Biochemist: The target is the beta subunit of a bacterial C-deglycosylation enzyme.

Target sequence: MPTKLMRLGFDDRILSNKHFQPIALNDNTVGFNLGVYLNYYRGVAISCIDKLELSVNGKSVPEHFICVVINEKKFTVAQLKDLYSEFWGIRNKIDLEVYNGGLPPGEHDIELTLELRNPYMRFAPRVYGMFDSSAHKTMTLAQEVKTL

Starting minibinder: ESLMERFMKEFQPAHEKAMKIKRKLFGDDDDDDEYDYELEKEYEKAAKEVDAIIERFQEMLELQNQ

The two are predicted to dock like this:
Amino acid sequence: MPTKLMRLGFDDRILSNKHFQPIALNDNTVGFNLGVYLNYYRGVAISCIDKLELSVNGKSVPEHFICVVINEKKFTVAQLKDLYSEFWGIRNKIDLEVYNGGLPPGEHDIELTLELRNPYMRFAPRVYGMFDSSAHKTMTLAQEVKTL
Amino acid sequence: ESLMERFMKEFQPAHEKAMKIKRKLFGDDDDDDEYDYELEKEYEKAAKEVDAIIERFQEMLELQNQ
């Protein structure tokens, strides 16, 4: 068993209700934002994100629609593995900006697959603690719009 | 009982304690910006307890692999 995924609890605290909101450019809806909080007691380097995938209403979001906002900087999902110097602090939200044209008003089923490597928990050579920080939640799209 | 199972039995409750305090300190979605100095001290104490558990199990693993 080379990989052990551990659930940390507090799954209801991972996806932000407040920061699930439309994104507008010049009064046109272009997508939506999803705020994501860390459910770990300490911060981690962003390169510790081993998997990040999103489904909305049972449909996978193409990875290239996703822009990851960390410390006011924007990255692709593919770039995350190289972000050793970007830090996800215990107070910090990261944002997923999804440029899919937006979502209709109302409730949506959001499923985030999020797996984190913990480099401080080595159980054998090349065997680290892996945290399953995935969340699945029905959320109402907020009325407050994130303006680009 | 594997080392991982023993670790999780100690880690999980300590981590939960730290996270409950973190939740009170920061609230949801950054809406709670009122500083609570005493609660922050309790958080740091709880976080250090989790640190100690992790360090102890890392030391046990290193000894096991020698």

All structures and effects on binding here are computed, not measured.

Biochemist: What does Ala18→Arg + Arg23→Tyr do in the binder's first helix?

Structural biologist: Ala18 grazes target Tyr41, and Arg23 lies against target Phe10 and Arg13. The pair ranks lower. Tyr23 keeps both partners and Arg18 hydrogen-bonds to Tyr41's backbone, but binder Lys22 and Tyr43 lose backbone bonds nearby, suggesting crowding. The starting design remains the template.

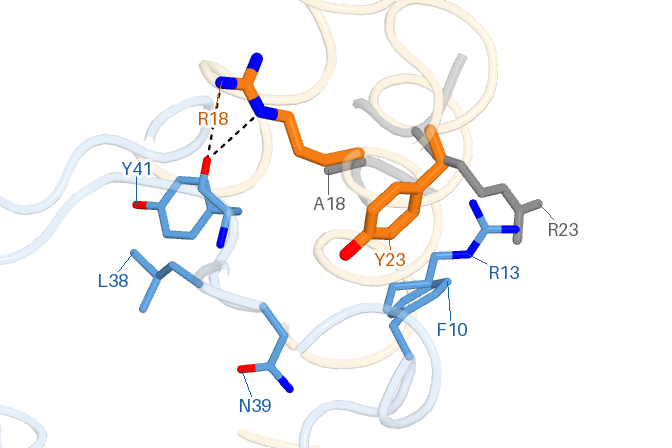
Arg23→Tyr and Ala18→Arg near target Phe10, Arg13 and Tyr41, with old side chains gray, new ones orange and target residues blue. Throughout, dashed lines are the polar contacts of just the one model drawn; a bond that most other predictions lack is treated as absent in the text.

Biochemist: And Phe7→Asp + Glu40→Lys?

Structural biologist: Phe7 touches target Met121, while Glu40, in helix 2, forms a salt bridge with target Arg91. Predicted affinity falls. Neither replacement holds a contact; aspartate probably suits the greasy surface poorly, and lysine may repel Arg91.

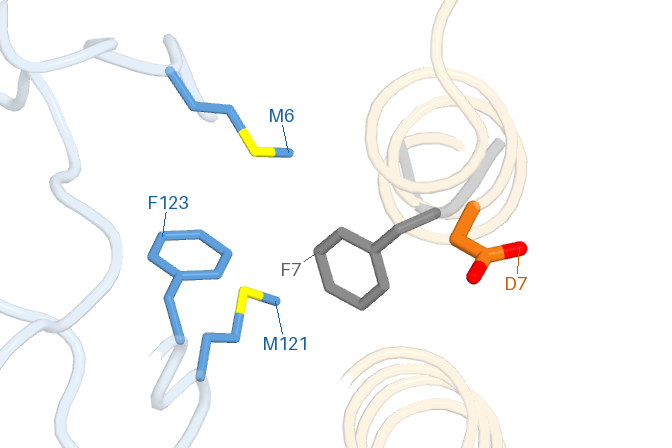
Phe7→Asp beside target Met6, Met121 and Phe123.

Biochemist: What about Gln58→Met + Leu61→Phe in helix 2?

Structural biologist: Gln58 touches target Met121 and Arg122, bonding to the latter's backbone, and Leu61 meets target Phe123. Predicted binding is stronger, making this the template. Met58 gives up the hydrogen bond but reaches Phe123, which Phe61 also contacts. Together they likely bury this hydrophobic patch better.

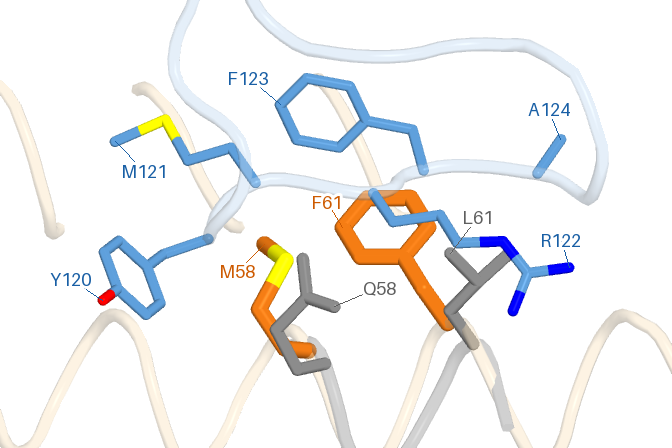
Gln58→Met and Leu61→Phe by target Met121, Arg122 and Phe123.

Biochemist: How does Met8→Lys fare?

Structural biologist: Met8, in helix 1, rests against target Met6. The mutation is predicted to be tolerated, with no gain to carry forward. Lysine loses the contact, which therefore seems dispensable.

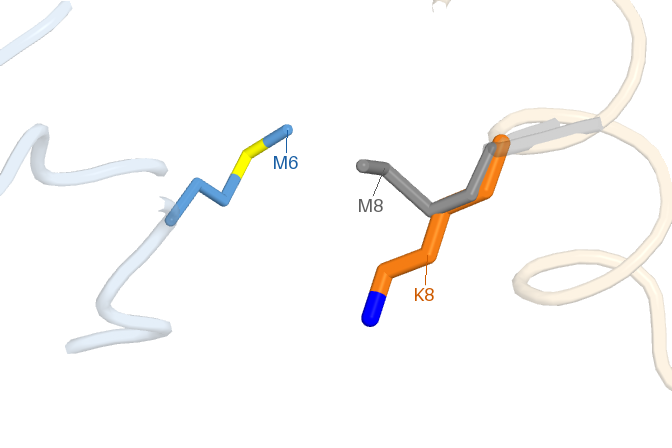
Met8→Lys next to target Met6.

Biochemist: And shortening an acid, Glu16→Asp?

Structural biologist: Glu16 leans on target Phe10 from helix 1. The ranking is essentially unchanged, as is the template. Aspartate still reaches the ring, so the extra methylene appears unnecessary.

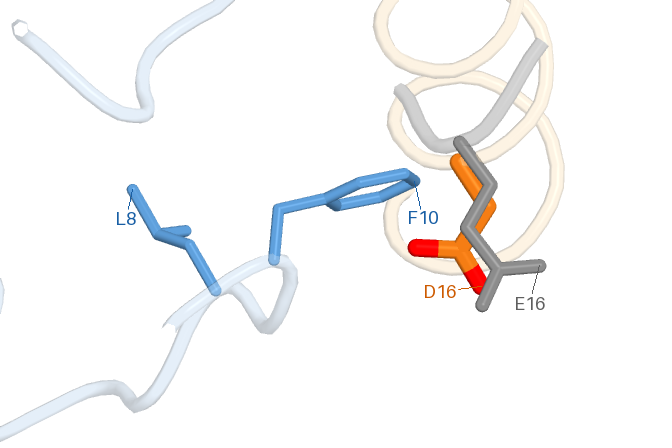
Glu16→Asp near target Leu8 and Phe10.

Biochemist: What happens with Lys20→Phe + Glu40→Ala + Asp51→Glu + Glu62→Pro?

Structural biologist: Lys20 touches target Phe10. Glu40, Asp51 and Glu62 pair with target Arg91, Arg42 and Arg122 respectively, and Asp51 also hydrogen-bonds to target Tyr41. Predicted affinity falls sharply. All three salt bridges disappear, while Phe20 and Glu51 only brush the target. Proline may also distort helix 2, though the causes cannot be separated.

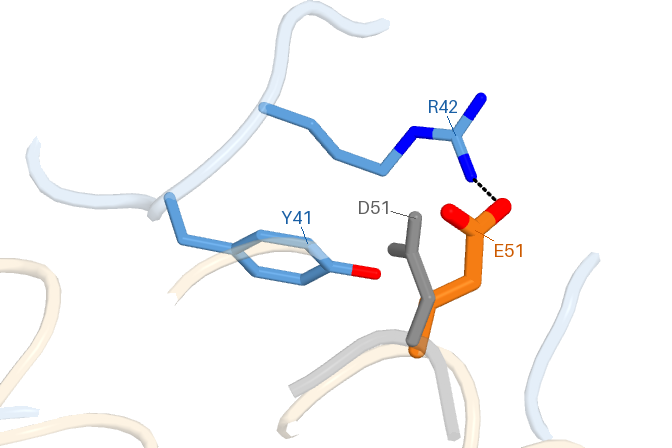
Asp51→Glu beside target Tyr41 and Arg42.

Biochemist: How about Phe26→Val + Met58→Ile?

Structural biologist: Phe26, in the binder's loop, covers target Ile90 and Arg91; Met58 spans target Met121 to Phe123. This is inferior by the score. Val26 retains only Arg91, and Ile58 only Met121. These shorter, beta-branched side chains probably lack the reach.

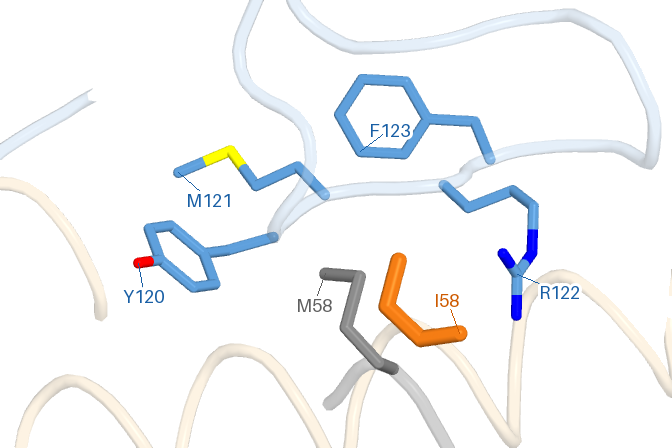
Met58→Ile by target Met121, Arg122 and Phe123.

Biochemist: And Asp28→Ser + Val50→Tyr?

Structural biologist: Loop residue Asp28 hydrogen-bonds to target Ser16, Tyr37 and the backbone of Asn17 and Lys18. Val50 touches target Tyr41 from helix 2. The combination is predicted to be damaging. Ser28 manages just a backbone bond to Tyr37. Tyr50 still meets Tyr41, but binder His15 and Ile54 lose it, perhaps displaced by the bulkier ring.

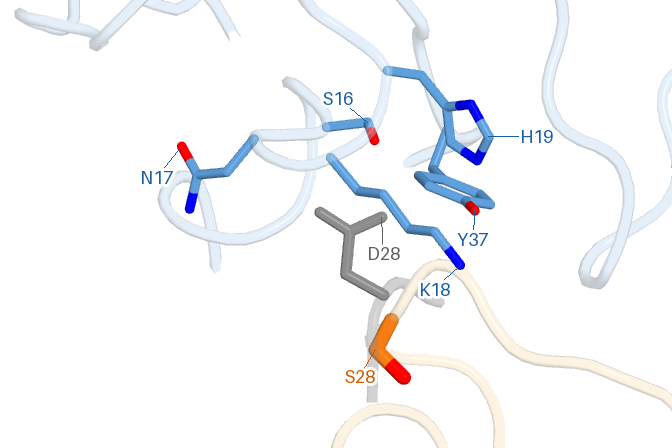
Asp28→Ser near target Ser16, Asn17, Lys18 and Tyr37.

Biochemist: What comes of Phe7→Trp + Tyr43→Val?

Structural biologist: Phe7 now touches target Met121 and Phe123. Tyr43, in helix 2, contacts target Ile90 and bonds to the backbone of target Tyr41. Predicted binding is weaker. Trp7 adds target Met6, whereas Val43 touches Tyr41 but loses the bond and Ile90. Removing that ring may outweigh anything tryptophan offers.

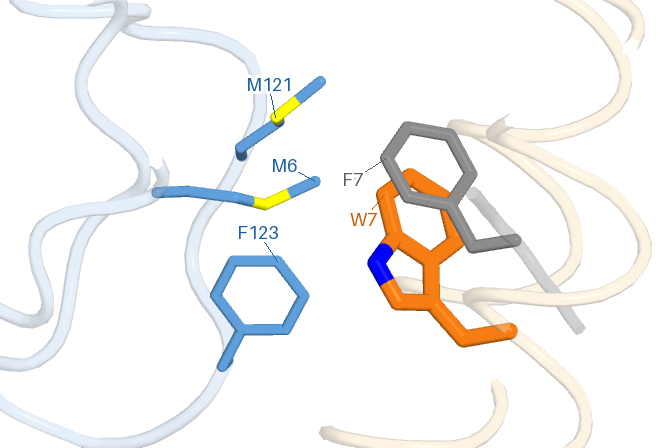
Phe7→Trp among target Met6, Met121 and Phe123.

Biochemist: And Phe7→Ala + Glu16→Ser + Glu44→Leu + Val50→Ala?

Structural biologist: On the target, Phe7 meets Met121 and Phe123, Glu16 meets Phe10, Glu44 pairs with Arg42, and Val50 meets Tyr41. The design ranks far lower. Ala7 and Leu44 lose contact and Ser16 nearly does, though Ala50 keeps Tyr41. Lost hydrophobic burial and the missing salt bridge plausibly add up.

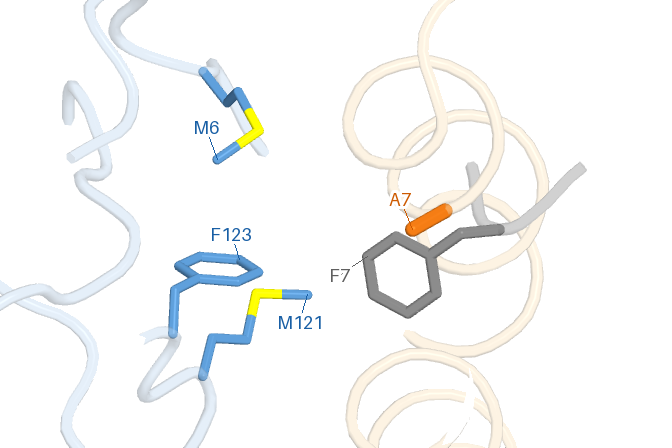
Phe7→Ala near target Met6, Met121 and Phe123.

Biochemist: In the loop, what about Phe26→Tyr + Gly27→Asn?

Structural biologist: Phe26 sits against target Ile90 and Arg91, and Gly27 skims target Tyr37. Predicted affinity holds level, so the template stays. Tyr26 only brushes Arg91 and Asn27 scarcely reaches target Arg13, suggesting that close packing here is not essential.

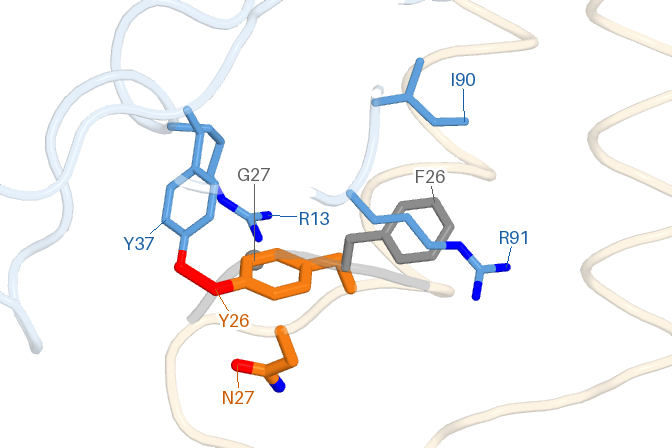
Phe26→Tyr and Gly27→Asn near target Arg13, Tyr37, Ile90 and Arg91.

Biochemist: What does Arg23→His do alone?

Structural biologist: Arg23 touches target Phe10 and Arg13, placing two positive charges close together. The mutation is predicted to be advantageous and joins the template. Histidine keeps both contacts and, being mostly neutral, probably eases the repulsion. Tyrosine also removed the charge, but its larger ring or the accompanying Arg18 may have masked any benefit.

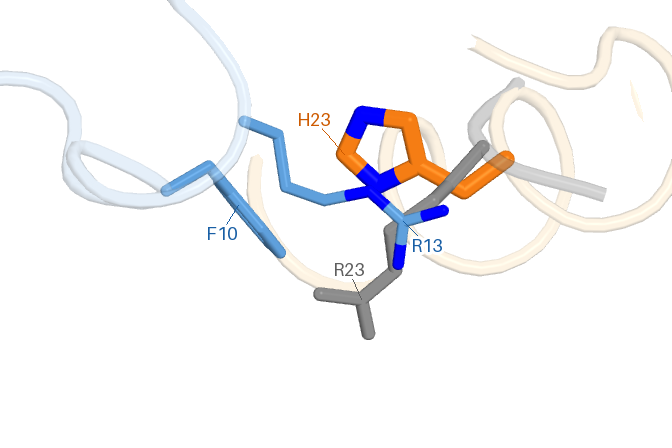
Arg23→His beside target Phe10 and Arg13.

Biochemist: And Glu16→Asp + Tyr43→Phe + Lys48→Arg + Val50→Ala?

Structural biologist: Glu16 touches target Phe10, Tyr43 engages target Ile90 and Tyr41's backbone, Lys48 grazes target Arg42, and Val50 touches Tyr41. The set is superior by the score and becomes the template. Phe43 loses the hydrogen bond but lies against both Tyr41 and Ile90, while the other three keep their partners. Binder Phe11 gains target Tyr40 and Tyr41. Packing there may be snugger, though no single mutation can take credit.

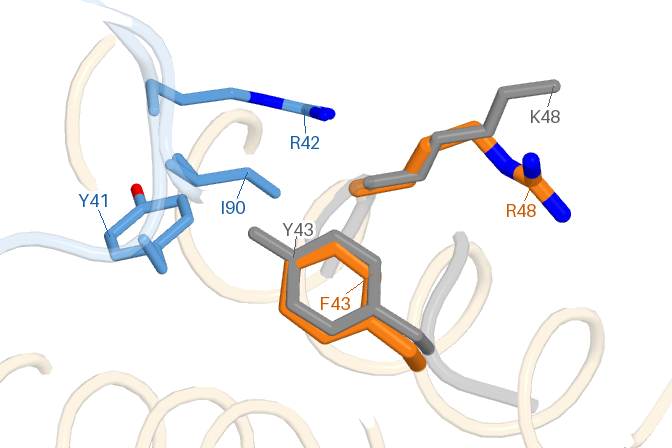
Tyr43→Phe and Lys48→Arg near target Tyr41, Arg42 and Ile90.

Biochemist: How does Gln12→Gly + Asp16→Asn + Phe26→Leu + Met60→Glu compare?

Structural biologist: Gln12 bonds to the backbone of target Leu8, Asp16 touches target Phe10, Phe26 covers target Ile90 and Arg91, and Met60 has no lasting contact. It ranks about level and is not adopted. Gly12 loses its bond and Glu60 stays clear, but Asn16 and Leu26 preserve their contacts, so neither the charge at 16 nor the ring at 26 seems required.

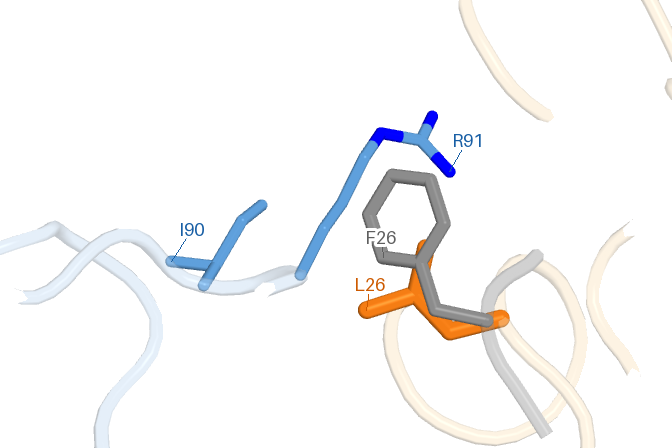
Phe26→Leu beside target Ile90 and Arg91.

Biochemist: What about His15→Tyr + Asp29→Glu?

Structural biologist: His15, in helix 1, nestles among target Leu8, Phe10, Tyr40 and Tyr41; loop residue Asp29 pairs with target Lys18. Predicted binding is much the same, leaving the template in place. Tyr15 keeps those neighbors and adds backbone bonds to target Gly9 and Asn39. Glu29 trades its salt bridge for hydrogen bonds to target Ser16, Tyr37 and Lys18's backbone. Desolvating these polar groups may offset the new bonds.

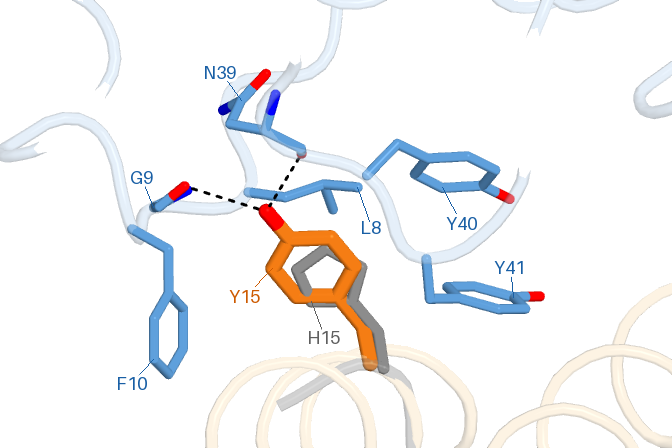
His15→Tyr among target Leu8, Gly9, Phe10, Asn39, Tyr40 and Tyr41.

Biochemist: And Asp28→Glu + Asn65→Leu?

Structural biologist: Asp28 now bonds to target Tyr37 through its own backbone. Asn65, ending helix 2, touches target Ala124 and Pro125 and bonds to Phe123's backbone. The pair is predicted to be tolerated but is not kept. Glu28 hydrogen-bonds to target Ser16 and Tyr37, while Leu65 retains the packing without the bond, so gain and loss may cancel.

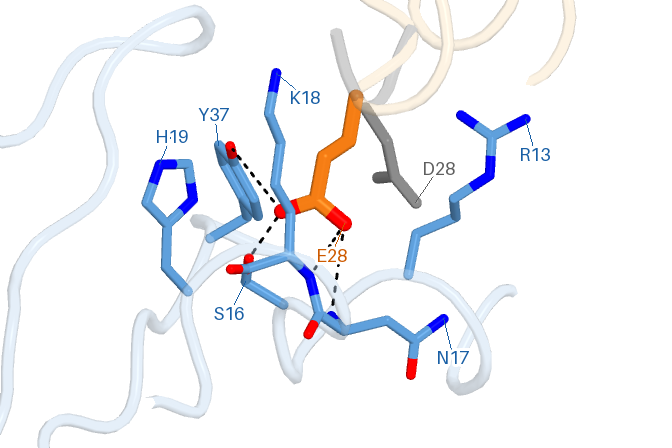
Asp28→Glu near target Ser16, Lys18 and Tyr37.

Biochemist: Which design is best overall?

Structural biologist: The template carrying Glu16→Asp + Arg23→His + Tyr43→Phe + Lys48→Arg + Val50→Ala + Gln58→Met + Leu61→Phe. It ranks far higher than the start, and its interface is predicted with confidence.

Final sequence: ESLMERFMKEFQPAHDKAMKIKHKLFGDDDDDDEYDYELEKEFEKAAREADAIIERFMEMFELQNQ

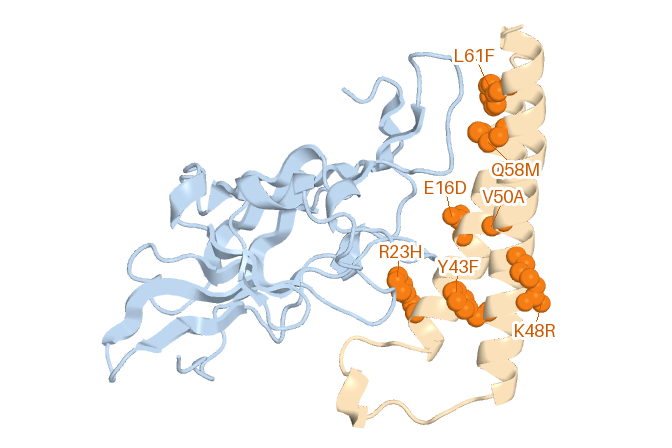
The final complex, with the target pale blue, the binder pale orange and side chains differing from the start as orange spheres.

Biochemist: So what does this target want from a binder?

Structural biologist: The predictions favor hydrophobic cover for two patches. Binder Phe7, Met58 and Phe61 enclose target Met121 and Phe123. Binder Phe11, His15, Met19 and Phe43 gather around target Tyr41 and its neighbors, with a ring apparently preferred at 43 and something small at 50. They also favor acids at binder 40, 44 and 51, facing target Arg91 and Arg42, and histidine over arginine at 23, beside target Arg13. Binder positions 8 and 16 look more forgiving.

They argue against a small or charged residue at binder 7, beta-branching at 26 and 58, bulk at 18 or 50, and proline within helix 2, although each of those warnings rests on combined mutations.